# Side-chain requirements at a nanobody interface with ALG13

The surface covered by the binder comprises two helices, their adjoining loops and the amino terminus of ALG13, a UDP-N-acetylglucosamine transferase subunit from Myxobolidae. The binder is a 116-residue nanobody, numbered sequentially rather than by an antibody scheme. All structures here are models, so every effect on binding is a prediction, not a measurement.

Target: MIKSIFLTVGTTSFPELINAASSKKFCKMLKEMGIEEVTMQYGNGKTPNPHYYKSNDIKLNIFDFKNSITDDIQNCDIVICHAGSGSILEGLKHCKKLLVVINESLMNNHQIELAEKLASEEYLINCTIRNIQERFNEVFHNKLRQYHEVCDSKLGLYLTDYIKDISNSEHN

Starting binder: EVQLVESGGGLVQAGGSLRLSCAASGSISSANVVGWYRQAPGKQRVVVASIFYTGYKYYSNSVKGRFTISRDNAKNTVYLQMNSLKPEDTAVYYCWLRDEYNRDYWGQGTQVTVSS

Predicted structure:
Amino acid sequence: MIKSIFLTVGTTSFPELINAASSKKFCKMLKEMGIEEVTMQYGNGKTPNPHYYKSNDIKLNIFDFKNSITDDIQNCDIVICHAGSGSILEGLKHCKKLLVVINESLMNNHQIELAEKLASEEYLINCTIRNIQERFNEVFHNKLRQYHEVCDSKLGLYLTDYIKDISNSEHN
Amino acid sequence: EVQLVESGGGLVQAGGSLRLSCAASGSISSANVVGWYRQAPGKQRVVVASIFYTGYKYYSNSVKGRFTISRDNAKNTVYLQMNSLKPEDTAVYYCWLRDEYNRDYWGQGTQVTVSS
Repeated sequence: MIKSIFLTVGTTSFPELINAASSKKFCKMLKEMGIEEVTMQYGNGKTPNPHYYKSNDIKLNIFDFKNSITDDIQNCDIVICHAGSGSILEGLKHCKKLLVVINESLMNNHQIELAEKLASEEYLINCTIRNIQERFNEVFHNKLRQYHEVCDSKLGLYLTDYIKDISNSEHN
Repeated sequence: EVQLVESGGGLVQAGGSLRLSCAASGSISSANVVGWYRQAPGKQRVVVASIFYTGYKYYSNSVKGRFTISRDNAKNTVYLQMNSLKPEDTAVYYCWLRDEYNRDYWGQGTQVTVSS
């Protein structure tokens, strides 16, 4: 039963995603699909507007930072995340339905490449702000490949190496 | 335990219409969602259209405006009216039901073939 969402932008700022997920249209869709609870990590940006969650009787929990988001990921049915490699890997490891939202104004080519690669392999669905509602419906309905560390060890090695390459490129 | 039996598939020329039916052995009025998936050769099974217990209807972009989903709770039947059919709509169409306990039930599938 799909009733709960964890939305995260990690420790970064992605106000366009927070605003889209707090919009009247998006919250009405969630209510009509039977979503009852959303937890939203807004990171370094502005606090989400709770108005349309309240008016649709959807429980909204918000926070900027936590020591660990593992429980939030494990306890939800769907993860909506920015294209951060850590958020993607954590969602895959816990076999979550993932909608990865590309921030076209802030992301480097490596993060877009990772999200596109994993989407082409059907491990996750990627989207932009423009088509987030359509792609969310696809995540809600469609099955995705499950990442299994034992059976997908080649993918695990690829992700580990890719994360190292991005970290070195971004910090160096 | 719900059994789903599809009917109404077949061969049709592009631009034509078909109506798929799905008879359920149990009540569909208590289902969380009922709908239609399709699987083209070599592809994953993907959603086409669905109706939620709230009355919310979903259509994939590829069929929006051409397909109409409906249900008749008294007959425990789900329908898919497919208009303006294209060769890309060629697939096996599956009826799908998710009950109030989040258990999924699938029909055996009905072939739809759209010739150019």

Initially, the binder's CDR2 lies across both helices, with Phe52 against the target's Met33, Phe140 and His141. Framework residues and Trp96 of CDR3 also meet His141, while Asn102 reaches the target's Met1. Each variant is made from, and compared with, the best design so far, called the reference. Mutations always refer to the binder.

## The helical face around His141

Variant Tyr58Glu shows a large predicted loss in affinity. The original tyrosine rests on the target's Asn137 and His141 and hydrogen-bonds to Glu134, whereas the variant finds no reliable pose. Glutamate removes the ring and brings negative charge toward an acidic stretch of helix, and either could be costly.

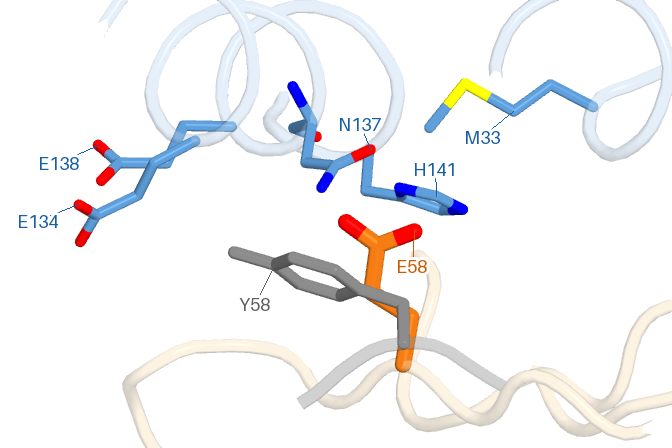
Tyr58Glu near the target's Glu134, Asn137 and His141, with the old side chain gray, the new one orange and target residues blue. Only one of the repeated predictions is pictured each time, with dashes for its possible hydrogen bonds; the text goes by what most predictions agree on, which may be fewer bonds.

Ser50Asp with Tyr59Arg is predicted to weaken binding greatly. In the reference, Ser50 hydrogen-bonds to the target's His141 and Tyr59 only grazes Glu134. The variant cannot be placed with confidence. A carboxylate may be hard to accommodate in place of the small serine, but the two effects are not separated.

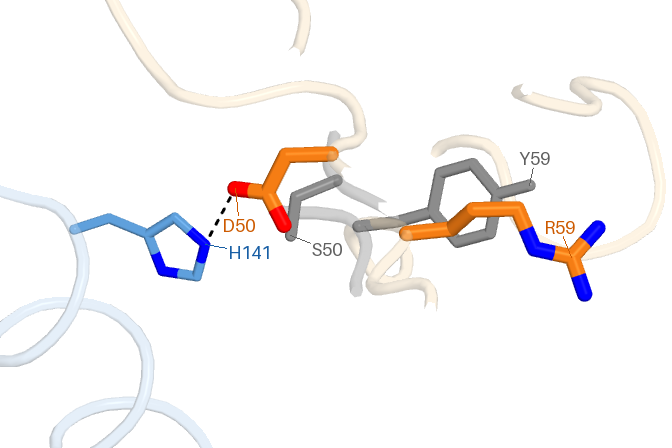
Ser50Asp and Tyr59Arg, shown with the target's His141.

With Tyr58Gln, modelled binding is sharply diminished. No dependable pose emerges to replace the tyrosine's contacts with the target's Glu134, Asn137 and His141. Glutamine is uncharged and can form hydrogen bonds, so charge alone is unlikely to explain the glutamate result. The missing ring is the common factor.

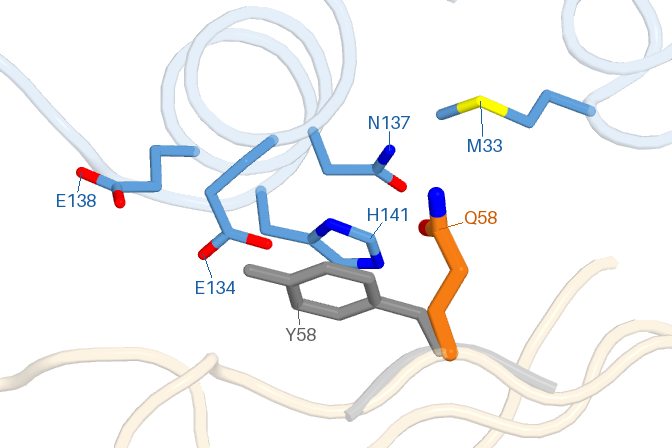
Tyr58Gln, overlaid on the reference pose, near the target's Glu134, Asn137 and His141.

The paired mutations Tyr56Arg and Tyr58His greatly reduce predicted affinity. Tyr56 originally lies on the target's Glu32 and Met33 and hydrogen-bonds to Asn137, bridging the helices beside Tyr58. Without both tyrosines, the pose is uncertain. Arginine and the smaller, more polar histidine ring may cover this surface poorly, though neither can be singled out.

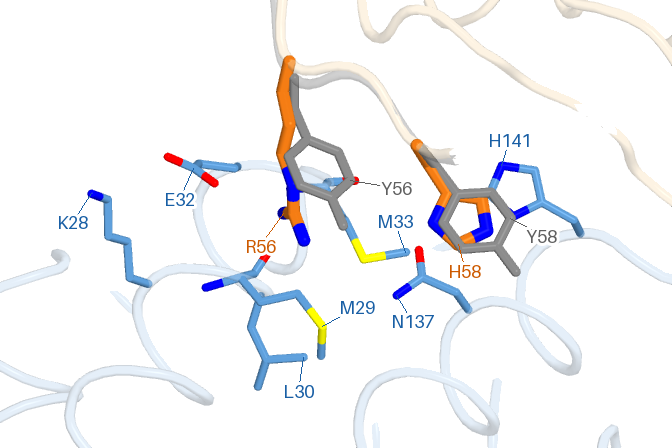
Tyr56Arg and Tyr58His, overlaid on the reference pose, near the target's Glu32, Met33, Asn137 and His141.

## The amino terminus and the adjacent helices

The complex bearing Asn32Gln is likely tighter than with the reference. This CDR1 asparagine scarcely reaches the target's Met1. Glutamine packs against Met1 and Ile2 and hydrogen-bonds to the backbones of Ile2 and Met33, presumably because one extra methylene brings its amide within range. The binder's Tyr53 and Arg98 also gain packing, while Tyr56 loses its bond to the target's Asn137 and Asn61 leaves Glu134. This variant becomes the reference.

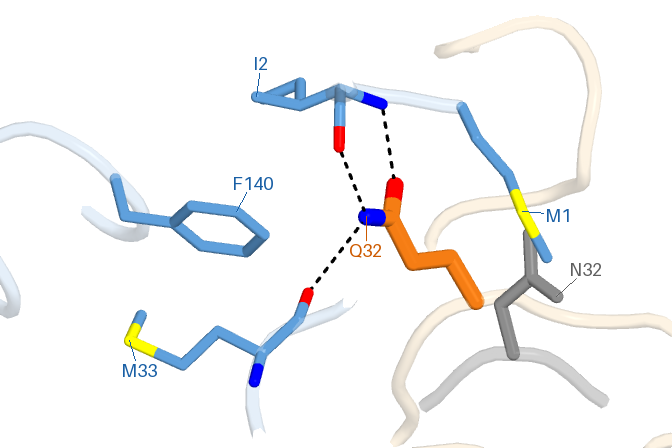
Asn32Gln with the target's Met1, Ile2 and Met33.

Variant Tyr58Phe shows essentially no change in predicted affinity. Phenylalanine gives up the hydrogen bond to the target's Glu134 but stays against Asn137 and His141, and the binder's Ser50 gains packing on His141. The hydroxyl thus appears dispensable when the ring remains. The reference keeps tyrosine.

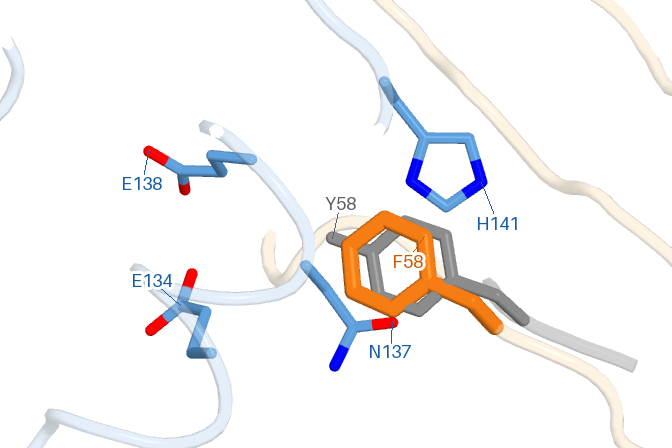
Tyr58Phe with the target's Glu134, Asn137 and His141.

Tyr58Asn is predicted to weaken binding severely. Asparagine still touches the target's His141 but loses both the packing on Asn137 and the bond to Glu134. Since phenylalanine tolerates losing that bond, the likelier cause is the loss of a broad, flat surface against the helix.

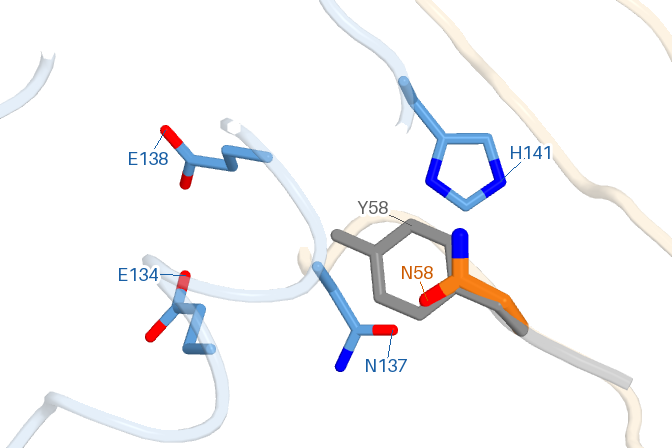
Tyr58Asn with the target's Glu134, Asn137 and His141.

With Arg98Leu and Asn102Ala in CDR3, modelled binding is greatly enhanced. Arg98 packs on the target's Ile2 and hydrogen-bonds to the Phe140 backbone, but sits near the like charge of the target's Lys97. Leucine keeps the Ile2 contact while shedding both the bond and the charge. Residue 102 moves from Ile2 to Met1, and Ser50 gains packing on His141. Relief of repulsion and a better match to nonpolar side chains are plausible reasons, although the credit belongs to the pair. Both mutations enter the reference.

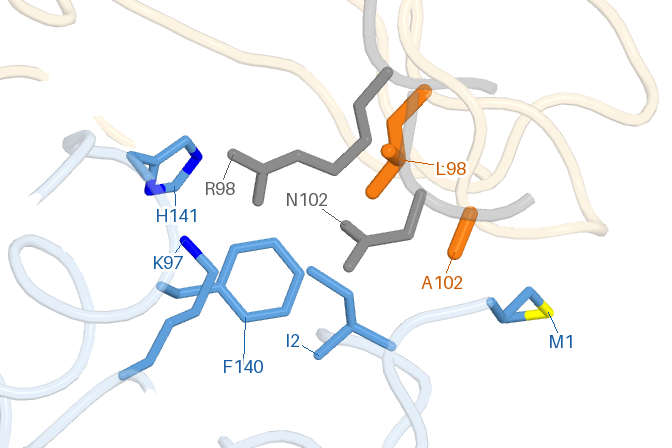
Arg98Leu and Asn102Ala near the target's Met1, Ile2, Lys97 and Phe140.

## The Met33–Phe140 patch and its neighbours

Together, Phe52Met, Tyr59Trp and Asp99Thr greatly reduce predicted affinity, leaving no credible pose. In the reference, Phe52 packs against the target's Met33, Phe140 and His141, whereas Tyr59 has no persistent contact and Asp99 only brushes Met1. Suspicion therefore falls on position 52, where flexible methionine may not substitute for a rigid ring, but the mutation is not tested alone.

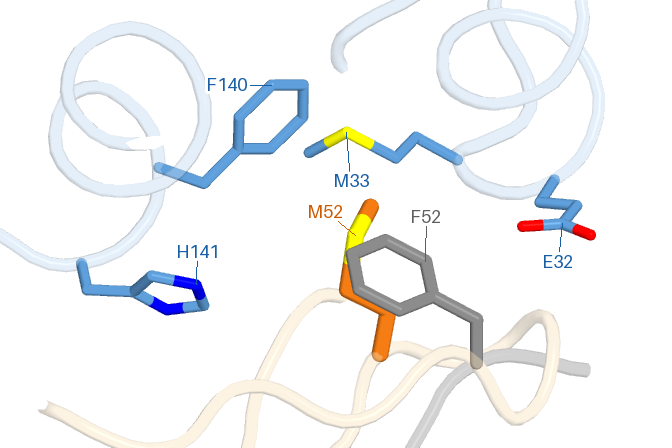
Phe52Met with the target's Met33, Phe140 and His141.

The complex bearing Ser50Gln, Phe52Lys and Glu100Val is likely far looser, and its pose is unresolved. Ser50 and Phe52 both contact the target's His141 in the reference, while Glu100 makes a backbone-to-backbone hydrogen bond with Met1. Valine could in principle preserve that bond. Crowding at position 50 and a charge on the nonpolar patch are more obvious liabilities, though their shares are unknown.

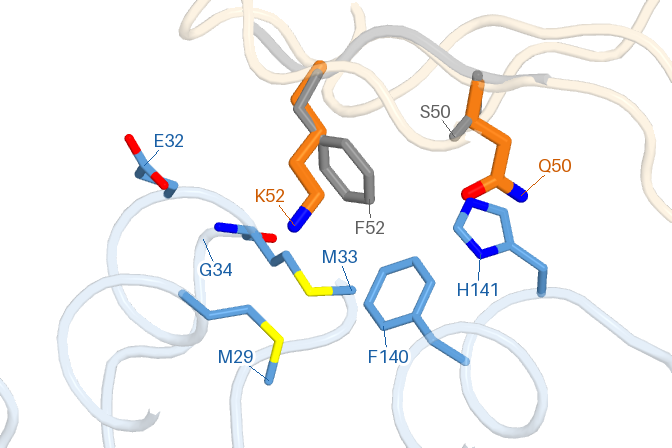
Phe52Lys and Ser50Gln, overlaid on the reference pose, near the target's Met33, Phe140 and His141.

Variant Phe52Gly with Tyr58Phe shows a large predicted loss in affinity. Glycine abandons the target's Met33 and Phe140 and hardly meets His141. Phe58 packs on Asn137, Glu138 and His141 without the Glu134 bond. The binder shifts, gaining a salt bridge from Asp104 to the target's Lys143 but losing backbone-directed hydrogen bonds from Gln32 and Tyr37. As Tyr58Phe was neutral earlier, removal of the Phe52 ring is the probable cause.

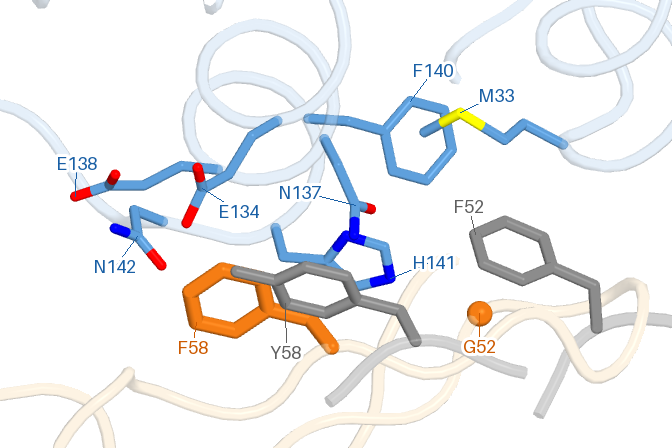
Tyr58Phe and Phe52Gly near the target's Met33, Asn137, Phe140 and His141.

Tyr58Phe with Leu98Phe is predicted to weaken binding greatly. Phe58 retains its packing without the Glu134 bond, Phe98 touches the target's Ile2 as leucine does, and the binder's Asn61 gains a hydrogen bond to Glu134. These contacts do not explain the loss. The earlier neutrality of Tyr58Phe suggests that position 98 accommodates a bulky ring poorly.

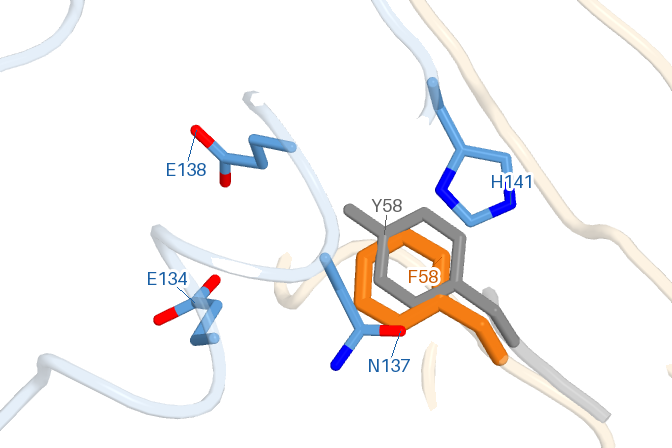
Tyr58Phe, from the variant also carrying Leu98Phe, near the target's Asn137 and His141.

With Gln32Val, Phe52Asn and Asp99Met, modelled binding is sharply diminished and no pose is convincing. Valine cannot make glutamine's hydrogen bonds to the target's Ile2 and Met33 backbones, and asparagine offers little nonpolar surface to Met33 and Phe140. Asp99 has only a glancing contact with Met1 to lose. Either of the first two mutations might account for the result.

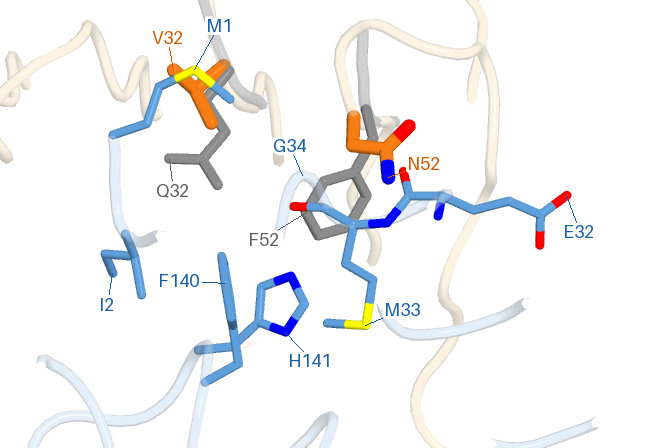
Phe52Asn and Gln32Val, overlaid on the reference pose, near the target's Ile2, Met33 and Phe140.

## The rim from Met1 to Lys143

The combination of Tyr53Arg, Thr54Ser and Tyr58Phe enhances predicted affinity. Tyr53 packs on the target's Met1 and Gly34, whereas arginine only skims Met1. Ser54 preserves threonine's packing and hydrogen bond to the Glu32 backbone, and Phe58 keeps its ring contacts without the Glu134 bond. Elsewhere, Tyr56 gains packing on the target's Asn137, Asp104 forms a salt bridge with Lys143, and Trp106 packs against that lysine, while Val47 loses a backbone bond to Asn142. The benefit may lie in these indirect changes and cannot be assigned to one mutation. All three join the reference.

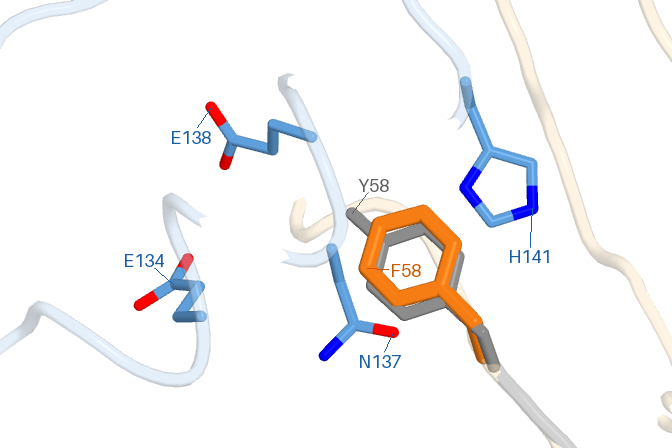
Tyr58Phe, from the variant also carrying Tyr53Arg and Thr54Ser, near the target's Asn137 and His141.

The complex bearing Arg53Glu, Phe58Tyr and Asp104Arg is likely much looser. Glu53 makes no lasting contact, and Tyr58 packs as phenylalanine does. Arg104 trades the salt bridge with the target's Lys143 for a position near the positively charged Lys97. The pose moves, and Tyr56 and Trp106 lose their packing on Asn137 and Lys143, respectively. The charge reversal at 104 is a plausible cause, though it is not isolated.

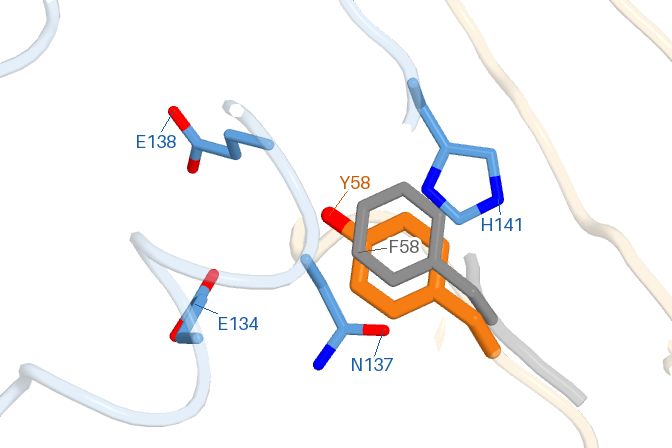
Phe58Tyr, from the variant also carrying Arg53Glu and Asp104Arg, near the target's Asn137 and His141.

Variant Asp99Ile with Ala102Met shows a large predicted loss in affinity. Residue 99 loses its faint contact with the target's Met1, while Met102 packs there as alanine does. The binder shifts, gaining framework hydrogen bonds to His141, Asn142 and Lys143, but Gln32 loses its packing on Met1 and Ile2 and its bond to Ile2. Added bulk in CDR3 may push CDR1 away from the terminus. The reference is retained.

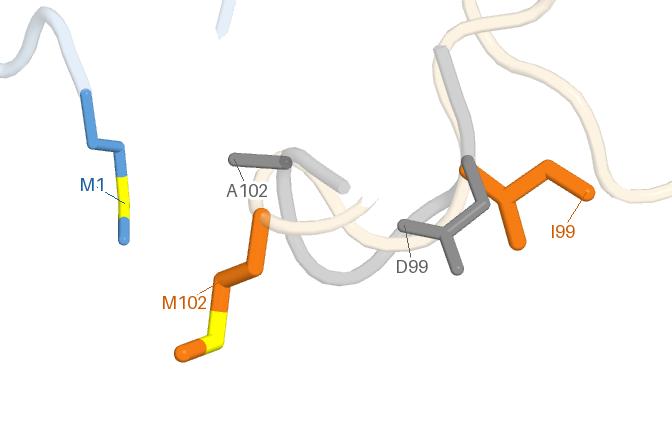
Ala102Met and Asp99Ile beside the target's Met1, with the reference binder overlaid on the new pose.

## What the target asks of a binder

The best design carries Asn32Gln, Tyr53Arg, Thr54Ser, Tyr58Phe, Arg98Leu and Asn102Ala. It has a confidently modelled interface and is predicted to bind far better than the starting nanobody.

Final binder: EVQLVESGGGLVQAGGSLRLSCAASGSISSAQVVGWYRQAPGKQRVVVASIFRSGYKFYSNSVKGRFTISRDNAKNTVYLQMNSLKPEDTAVYYCWLLDEYARDYWGQGTQVTVSS

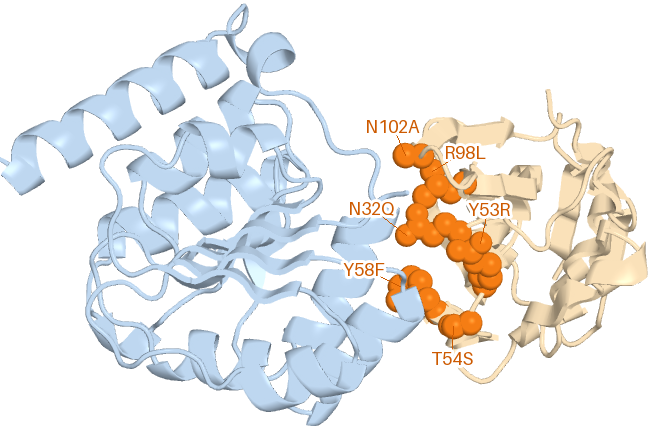
The final complex, with the target pale blue, the binder pale orange and side chains that differ from the start as orange spheres.

On the helices, the predictions favor an aromatic CDR2: Phe52 against the target's Met33, Phe140 and His141, either phenylalanine or tyrosine at 58 over Asn137 and His141, and Tyr56 spanning both helices. The binder's small Ser50, together with Tyr37, Val47 and Trp96, completes the enclosure of His141.

At the target's amino terminus, they favor glutamine at binder position 32 to reach backbone groups, with an aliphatic Leu98 against Ile2 and Phe140 and a small Ala102 against Met1. At the opposite rim, the acidic Asp104 and aromatic Trp106 complement the target's Lys143.

The models argue against polar replacements for the ring at 58 and against positive charge near the target's Lys97. Loss of the ring at 52, larger or charged residues at 50, and extra bulk at 98 or 102 also appear best avoided, although these warnings, like the one on charge, rest on variants with several mutations.